Biochemist: Which surface of the target does this minibinder cover? The target is the YjbR protein from Actinomycetes: MNDEITTTVGREFYSFDGRILEIFGGHALRFHIRHLHLRVTGPDRKGKRTVEIAHGRPEVPGTRHIWNYTAAEWEQAQGLVALLEAVQAAIDSTAGHRPV
The starting binder is: SEEEEEEEALRRLIRAYRRSPRAVRRALRRLVRRHGLSESEFNQLMALIRYYARSGNYRRIRRHMRKFIPVVREFLQ

Modelled complex:
Amino acid sequence: MNDEITTTVGREFYSFDGRILEIFGGHALRFHIRHLHLRVTGPDRKGKRTVEIAHGRPEVPGTRHIWNYTAAEWEQAQGLVALLEAVQAAIDSTAGHRPV
Amino acid sequence: SEEEEEEEALRRLIRAYRRSPRAVRRALRRLVRRHGLSESEFNQLMALIRYYARSGNYRRIRRHMRKFIPVVREFLQ
Repeated sequence: MNDEITTTVGREFYSFDGRILEIFGGHALRFHIRHLHLRVTGPDRKGKRTVEIAHGRPEVPGTRHIWNYTAAEWEQAQGLVALLEAVQAAIDSTAGHRPV
Repeated sequence: SEEEEEEEALRRLIRAYRRSPRAVRRALRRLVRRHGLSESEFNQLMALIRYYARSGNYRRIRRHMRKFIPVVREFLQ
């Protein structure tokens, strides 16, 4: 069974398997959904979207990685949108099982 | 091992790429297409090549490279 979601946006390749998000470009980034903060903001006045991905909890995040997309780039990034939605859904589904 | 053979093939491809970047990129796009792979998958291959060229860490990308190994091997023939 293959439930991995992949997409390529610009020079970066994204892979999500339900637990692990990997982003390949010049460097590899690897996030587990239990230790991942994902935030998509925008659009701003010009239609720009910002994707922020960081290790850890949103209130005490680790290193942040930020991508900015123009409105045109975002419109053509349906694969990324679907991937990020799956990542957020997986994060949300683990929230009720987190240790206190 | 099969992993070592795959990595050596990728290293040979990268050496060719460094010598003739535009020619190799053009050849790879054509070969990817011939193997029934998409433009998106060509871009995936290029992202993996760039990562490996900087990191030397084939094990981290191996599962993503498997569908491209036939392409890499044909390029090297």

Structural biologist: Its third and fourth helices cover strands bearing target T8, F13, E22 and F24, along with the target's loop from G25 to A28. All structures and binding outcomes here are computed, not measured.

Biochemist: Binder Q44, in helix 3, rests against target F13. Can you tell me whether Q44I damages the interface?

Structural biologist: Yes, predicted binding suffers. No reliable binding arrangement emerges, so contacts cannot explain why. The starting design remains the baseline.

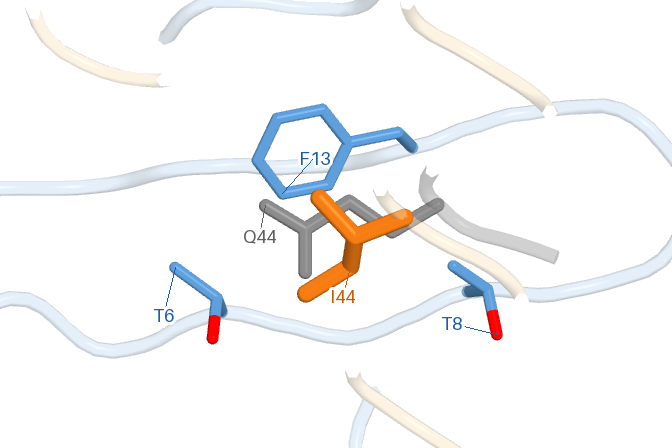
Q44I near target T6, T8 and F13, with the old side chain gray, the new one orange and target residues blue. Only one of the repeated predictions is pictured each time, with dashes for its possible hydrogen bonds; some don't hold up in repeat predictions, and the text doesn't count them.

Biochemist: In helix 3, Q44 touches target F13, and S55 has no steady partner. Y51 touches target F24, H27 and A28, with a backbone hydrogen bond to G25. Is Q44I/Y51S/S55T expected to increase affinity?

Structural biologist: Yes, a large increase is expected, and this becomes the baseline. S51 hydrogen-bonds to the target backbone at G25, G26 and H27, I44 meets target T8 and F13, and T55 reaches target H27. A smaller residue at 51 may fit the loop better, though this variant cannot apportion credit.

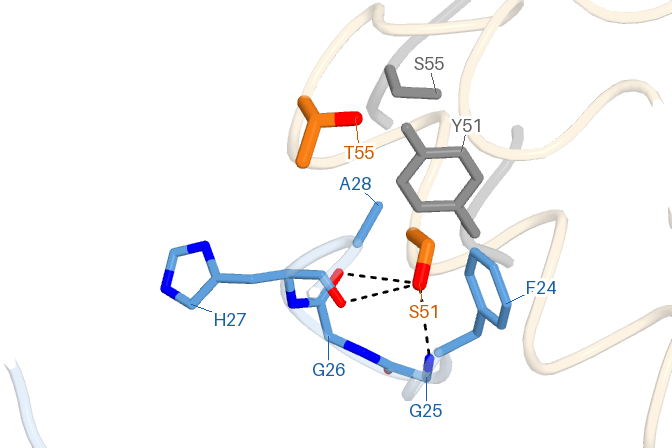
Y51S and S55T beside target F24 through A28.

Biochemist: Binder L48 touches target F13 and F24, R50 hydrogen-bonds to the target backbone at R11 and G25, and R63, in helix 4, forms salt bridges with target E4 and E22. True or false: L48V/R50V/R63V would boost affinity.

Structural biologist: False; predicted affinity falls sharply, with no convincing complex. Valine cannot form those salt bridges, but any of the substitutions could contribute.

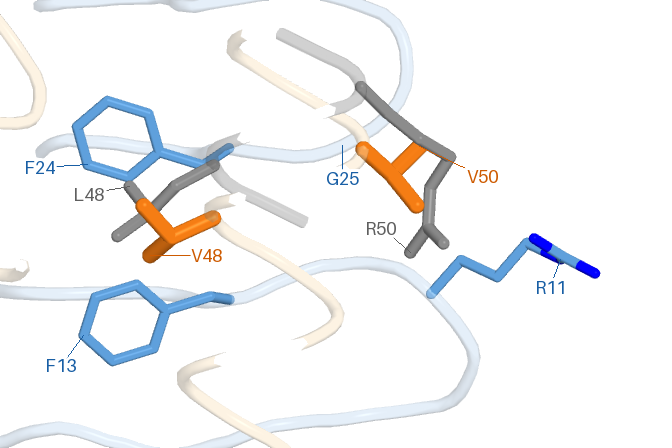
R50V and L48V with target R11, F13, F24 and G25.

Biochemist: Binder S51 bonds to the target's loop backbone. How does S51T compare with the baseline?

Structural biologist: It probably matches it, so serine stays. Threonine keeps the hydrogen bonds to target G25 and G26 but loses the one to H27. There seems to be room for its extra methyl group.

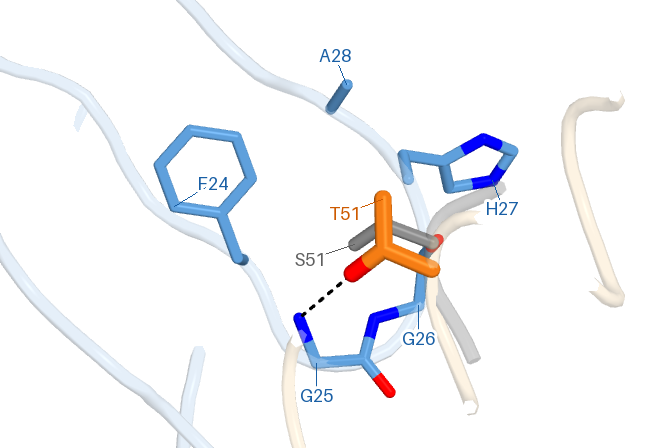
S51T against target F24 through A28.

Biochemist: Does S51D, replacing that same loop-bonding hydroxyl with a carboxylate, damage the interface?

Structural biologist: No, binding is predicted to hold. D51 keeps only the contact with target F24, while binder R60 gains a salt bridge to target E22. Either that compensates, or compactness at 51 matters more than the loop hydrogen bonds. The baseline is unchanged.

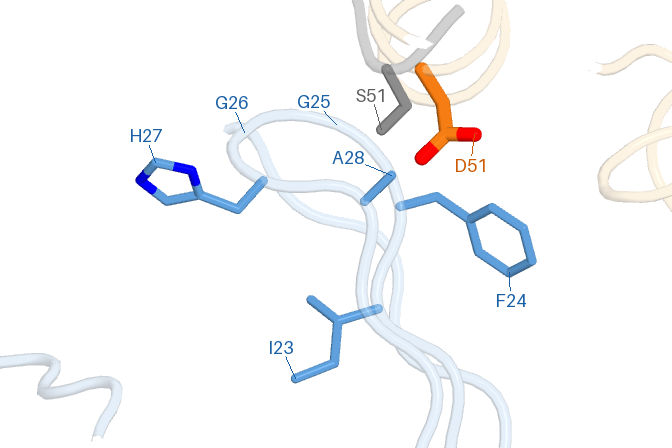
S51D alongside target I23 through A28.

Biochemist: Binder R63 pairs with target E4 and E22. Is R63N expected to increase affinity?

Structural biologist: No; a large decrease is expected, and the binder cannot be placed reliably. Asparagine is short and neutral, presumably a poor substitute for arginine beside these carboxylates.

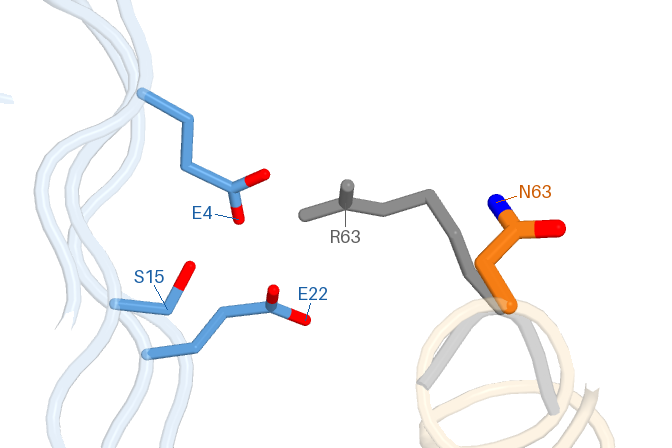
R63N laid onto the baseline's pose, near target E4, S15 and E22.

Biochemist: Binder S51 sits against target F24 and A28. True or false: restoring tyrosine with S51Y would boost affinity.

Structural biologist: False; modelled affinity drops steeply, with no dependable docking. Since threonine and aspartate are tolerated, the ring's bulk is the likely problem. This supports a real contribution from Y51S to the earlier gain.

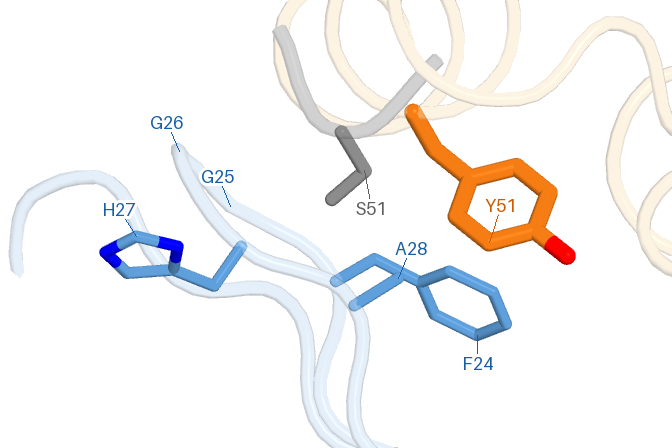
S51Y beside target F24 through A28.

Biochemist: Along helix 3, N43 touches target T8, R50 meets target R11 and G25, and R54 lies against target G26 and H27. How does N43A/R50I/R54S fare against the baseline?

Structural biologist: It probably performs about equally and is not adopted. A43 still touches target T8, I50 target R11 and G25, and S54 target G26. Losing R50's hydrogen bonds may be offset by removing its positive charge from beside target R11.

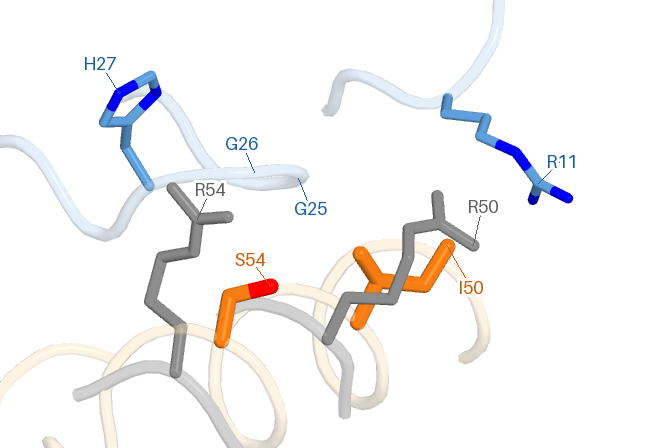
R50I and R54S with target R11, G25, G26 and H27.

Biochemist: Binder S51 holds the loop. In helix 4, I61 touches target F24, while H64 touches target F13 and F24 and hydrogen-bonds to E22. Does S51Q/I61L/H64R harm the interface?

Structural biologist: Yes, predicted binding suffers badly, leaving no trustworthy arrangement. All three substitutions reshape the surface facing target F24 and may spoil that fit, but none can be singled out.

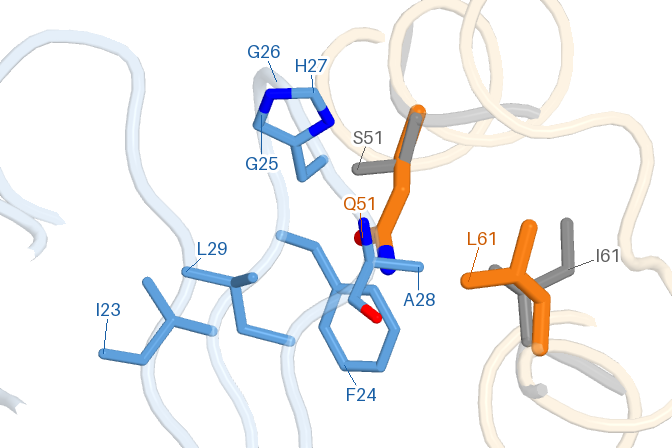
S51Q and I61L laid onto the baseline's pose, beside target I23 through L29.

Biochemist: Binder L48 leans on target F13 and F24. Should we expect L48V alone to raise affinity?

Structural biologist: No; no change is expected, and leucine stays. Valine still touches both rings, so a smaller hydrophobic side chain apparently suffices. That points to the other substitutions in L48V/R50V/R63V.

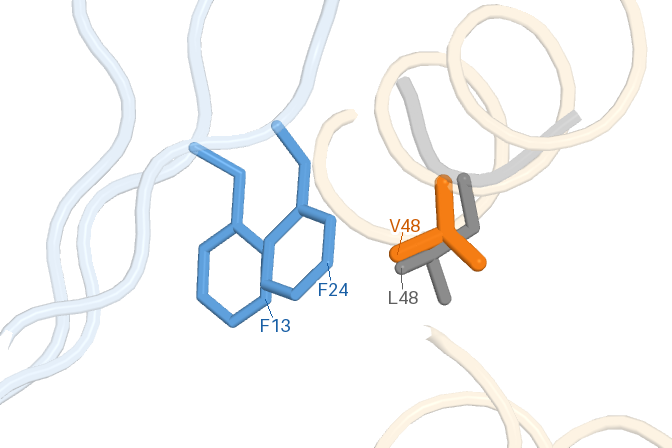
L48V against target F13 and F24.

Biochemist: Binder H64 touches those same rings and bonds to target E22. True or false: H64E would boost affinity.

Structural biologist: False; computed affinity goes far down, and no credible complex forms. Glutamate probably repels target E22 and covers the aromatic surface poorly.

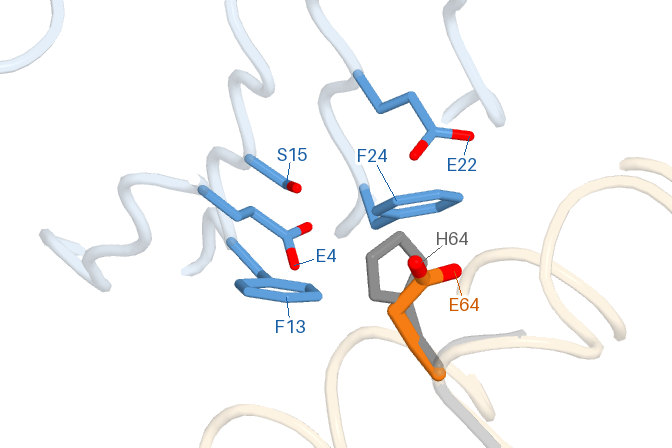
H64E laid onto the baseline's pose, near target F13, E22 and F24.

Biochemist: Binder I61 rests on target F24. Evaluate I61K against the baseline.

Structural biologist: It probably underperforms. Lysine still touches target F24, but binder R60 loses its hydrogen bond to the backbone of target A28. A charged group likely suits this hydrophobic spot less well than isoleucine.

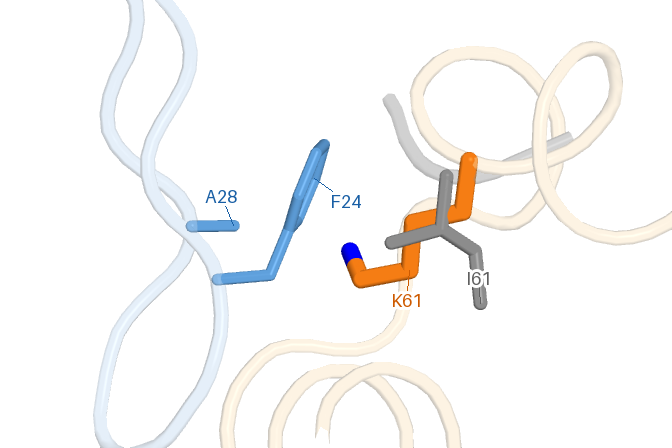
I61K with target F24 and A28.

Biochemist: R63E reverses the charge that pairs with target E4 and E22. Does it damage the interface?

Structural biologist: Yes, severely, according to the prediction, which finds no settled placement. Repulsion plausibly replaces attraction, although the neutral R63N suggests that losing the salt bridges is enough.

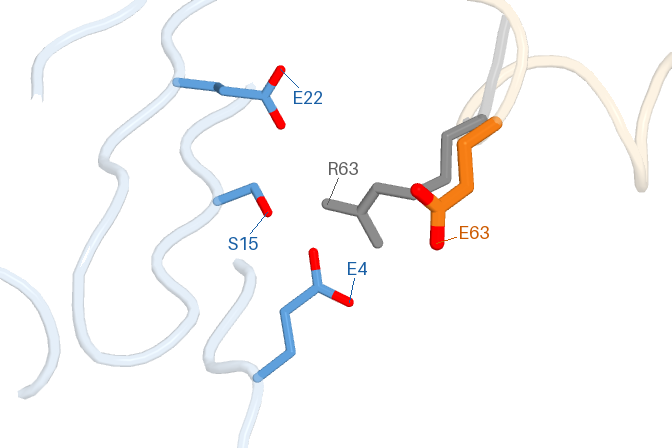
R63E laid onto the baseline's pose, near target E4, S15 and E22.

Biochemist: Binder A47, in helix 3, touches target F24 and shares a backbone hydrogen bond with target G25. Is A47E expected to increase affinity?

Structural biologist: No; it is expected to stay level, so alanine remains. E47 forms a salt bridge with target R11 and touches target F13, but gives up alanine's contacts, apparently an even trade.

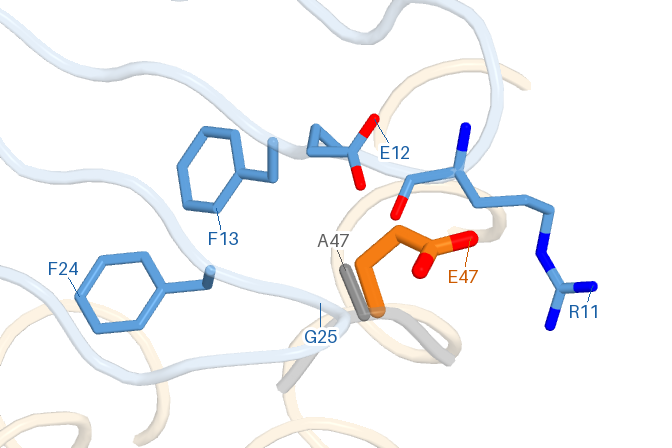
A47E among target R11, F13, F24 and G25.

Biochemist: Binder S40, also in helix 3, only grazes target T8. True or false: S40E would boost affinity.

Structural biologist: True, predicted affinity goes up, and S40E joins the baseline. Glutamate lies against target T8 and hydrogen-bonds to its side chain and backbone. Its extra length probably spans a gap that serine cannot.

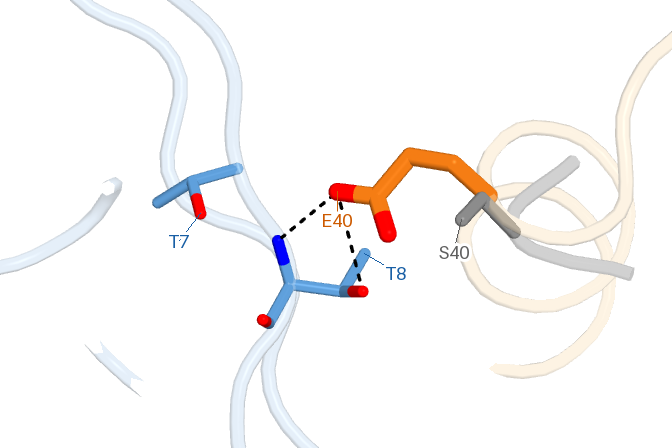
S40E beside target T7 and T8.

Biochemist: Binder I44 touches target F13, T55 touches target H27, and H64 meets target F13, E22 and F24. How does I44Y/T55L/H64Y compare with this baseline?

Structural biologist: It probably falls far short. Y44 hydrogen-bonds to target T6, L55 reaches target A28, and Y64 bonds to target S15 and E22. Yet binder E40 loses its bond to the target T8 side chain, and S51 its bond to target H27. The added bulk may shift the helices, but the contacts do not clearly explain so large a loss.

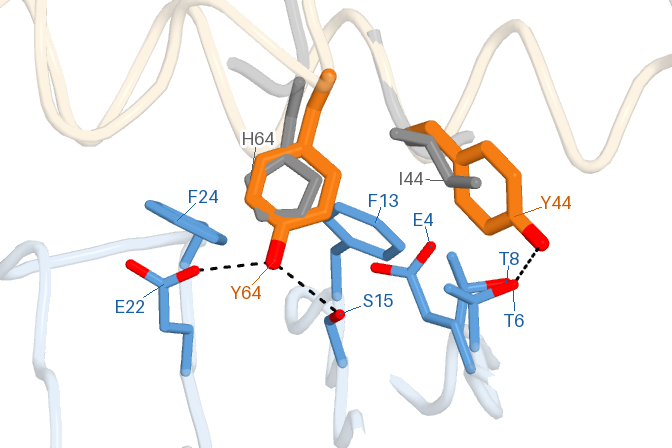
H64Y and I44Y with target T6, T8, F13, S15, E22 and F24.

Biochemist: Binder E5 and A16, in helix 1, make no lasting target contact, while S51 bonds to the loop. Does E5S/A16R/S51Y damage the interface?

Structural biologist: Yes, modelled binding suffers greatly. S5 and R16 still lack steady partners. Y51 touches target F24 and A28 without the loop hydrogen bonds, and binder A47 loses target F24 and G25. Tyrosine is the likely cause, given the result for S51Y alone.

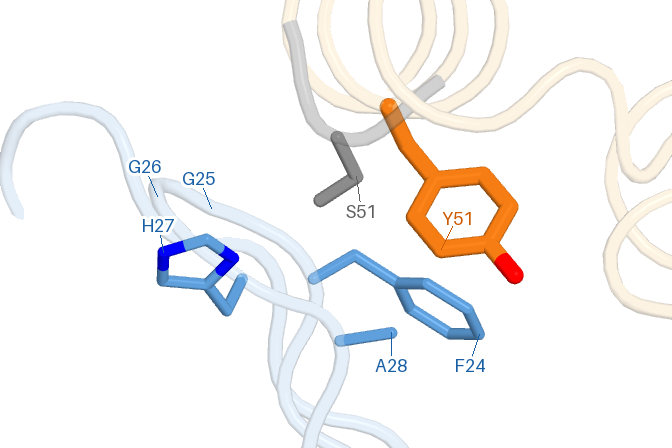
S51Y with target F24 through A28.

Biochemist: Which design comes out best overall?

Structural biologist: The one carrying S40E/Q44I/Y51S/S55T, which is predicted to bind far better than the start, with a confidently modelled interface: SEEEEEEEALRRLIRAYRRSPRAVRRALRRLVRRHGLSEEEFNILMALIRSYARTGNYRRIRRHMRKFIPVVREFLQ

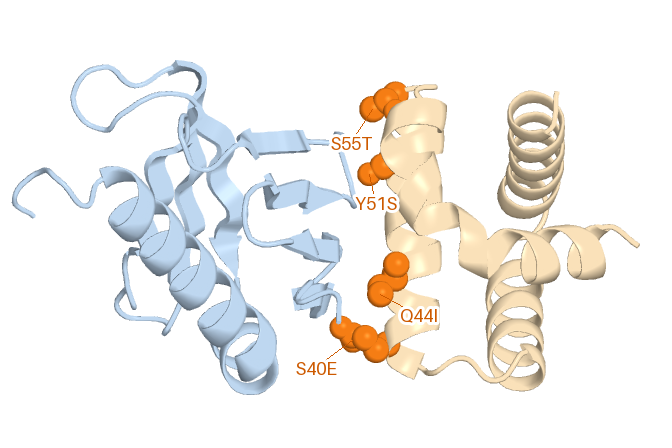
The final complex, with the target pale blue, the binder pale orange and side chains that differ from the start as orange spheres.

Biochemist: What does this target want from a binder?

Structural biologist: The predictions favor hydrophobic cover for target F13 and F24, supplied by leucine or valine at binder position 48 and isoleucine at 61. They favor histidine at 64, between those rings and target E22, and arginine at 63 for target E4 and E22. Position 51 suits a compact residue against the loop, whether serine, threonine or aspartate, and glutamate at 40 reaches target T8. Binder I44 and T55 are supported only in combination with S51, while positions 43, 47, 50 and 54 tolerate the substitutions tried in the level-performing variants.

The predictions disfavor tyrosine at 51, lysine at 61, glutamate at 64 and loss of the positive charge at 63. Enlarging several interface side chains together also fares poorly, even when it creates new contacts.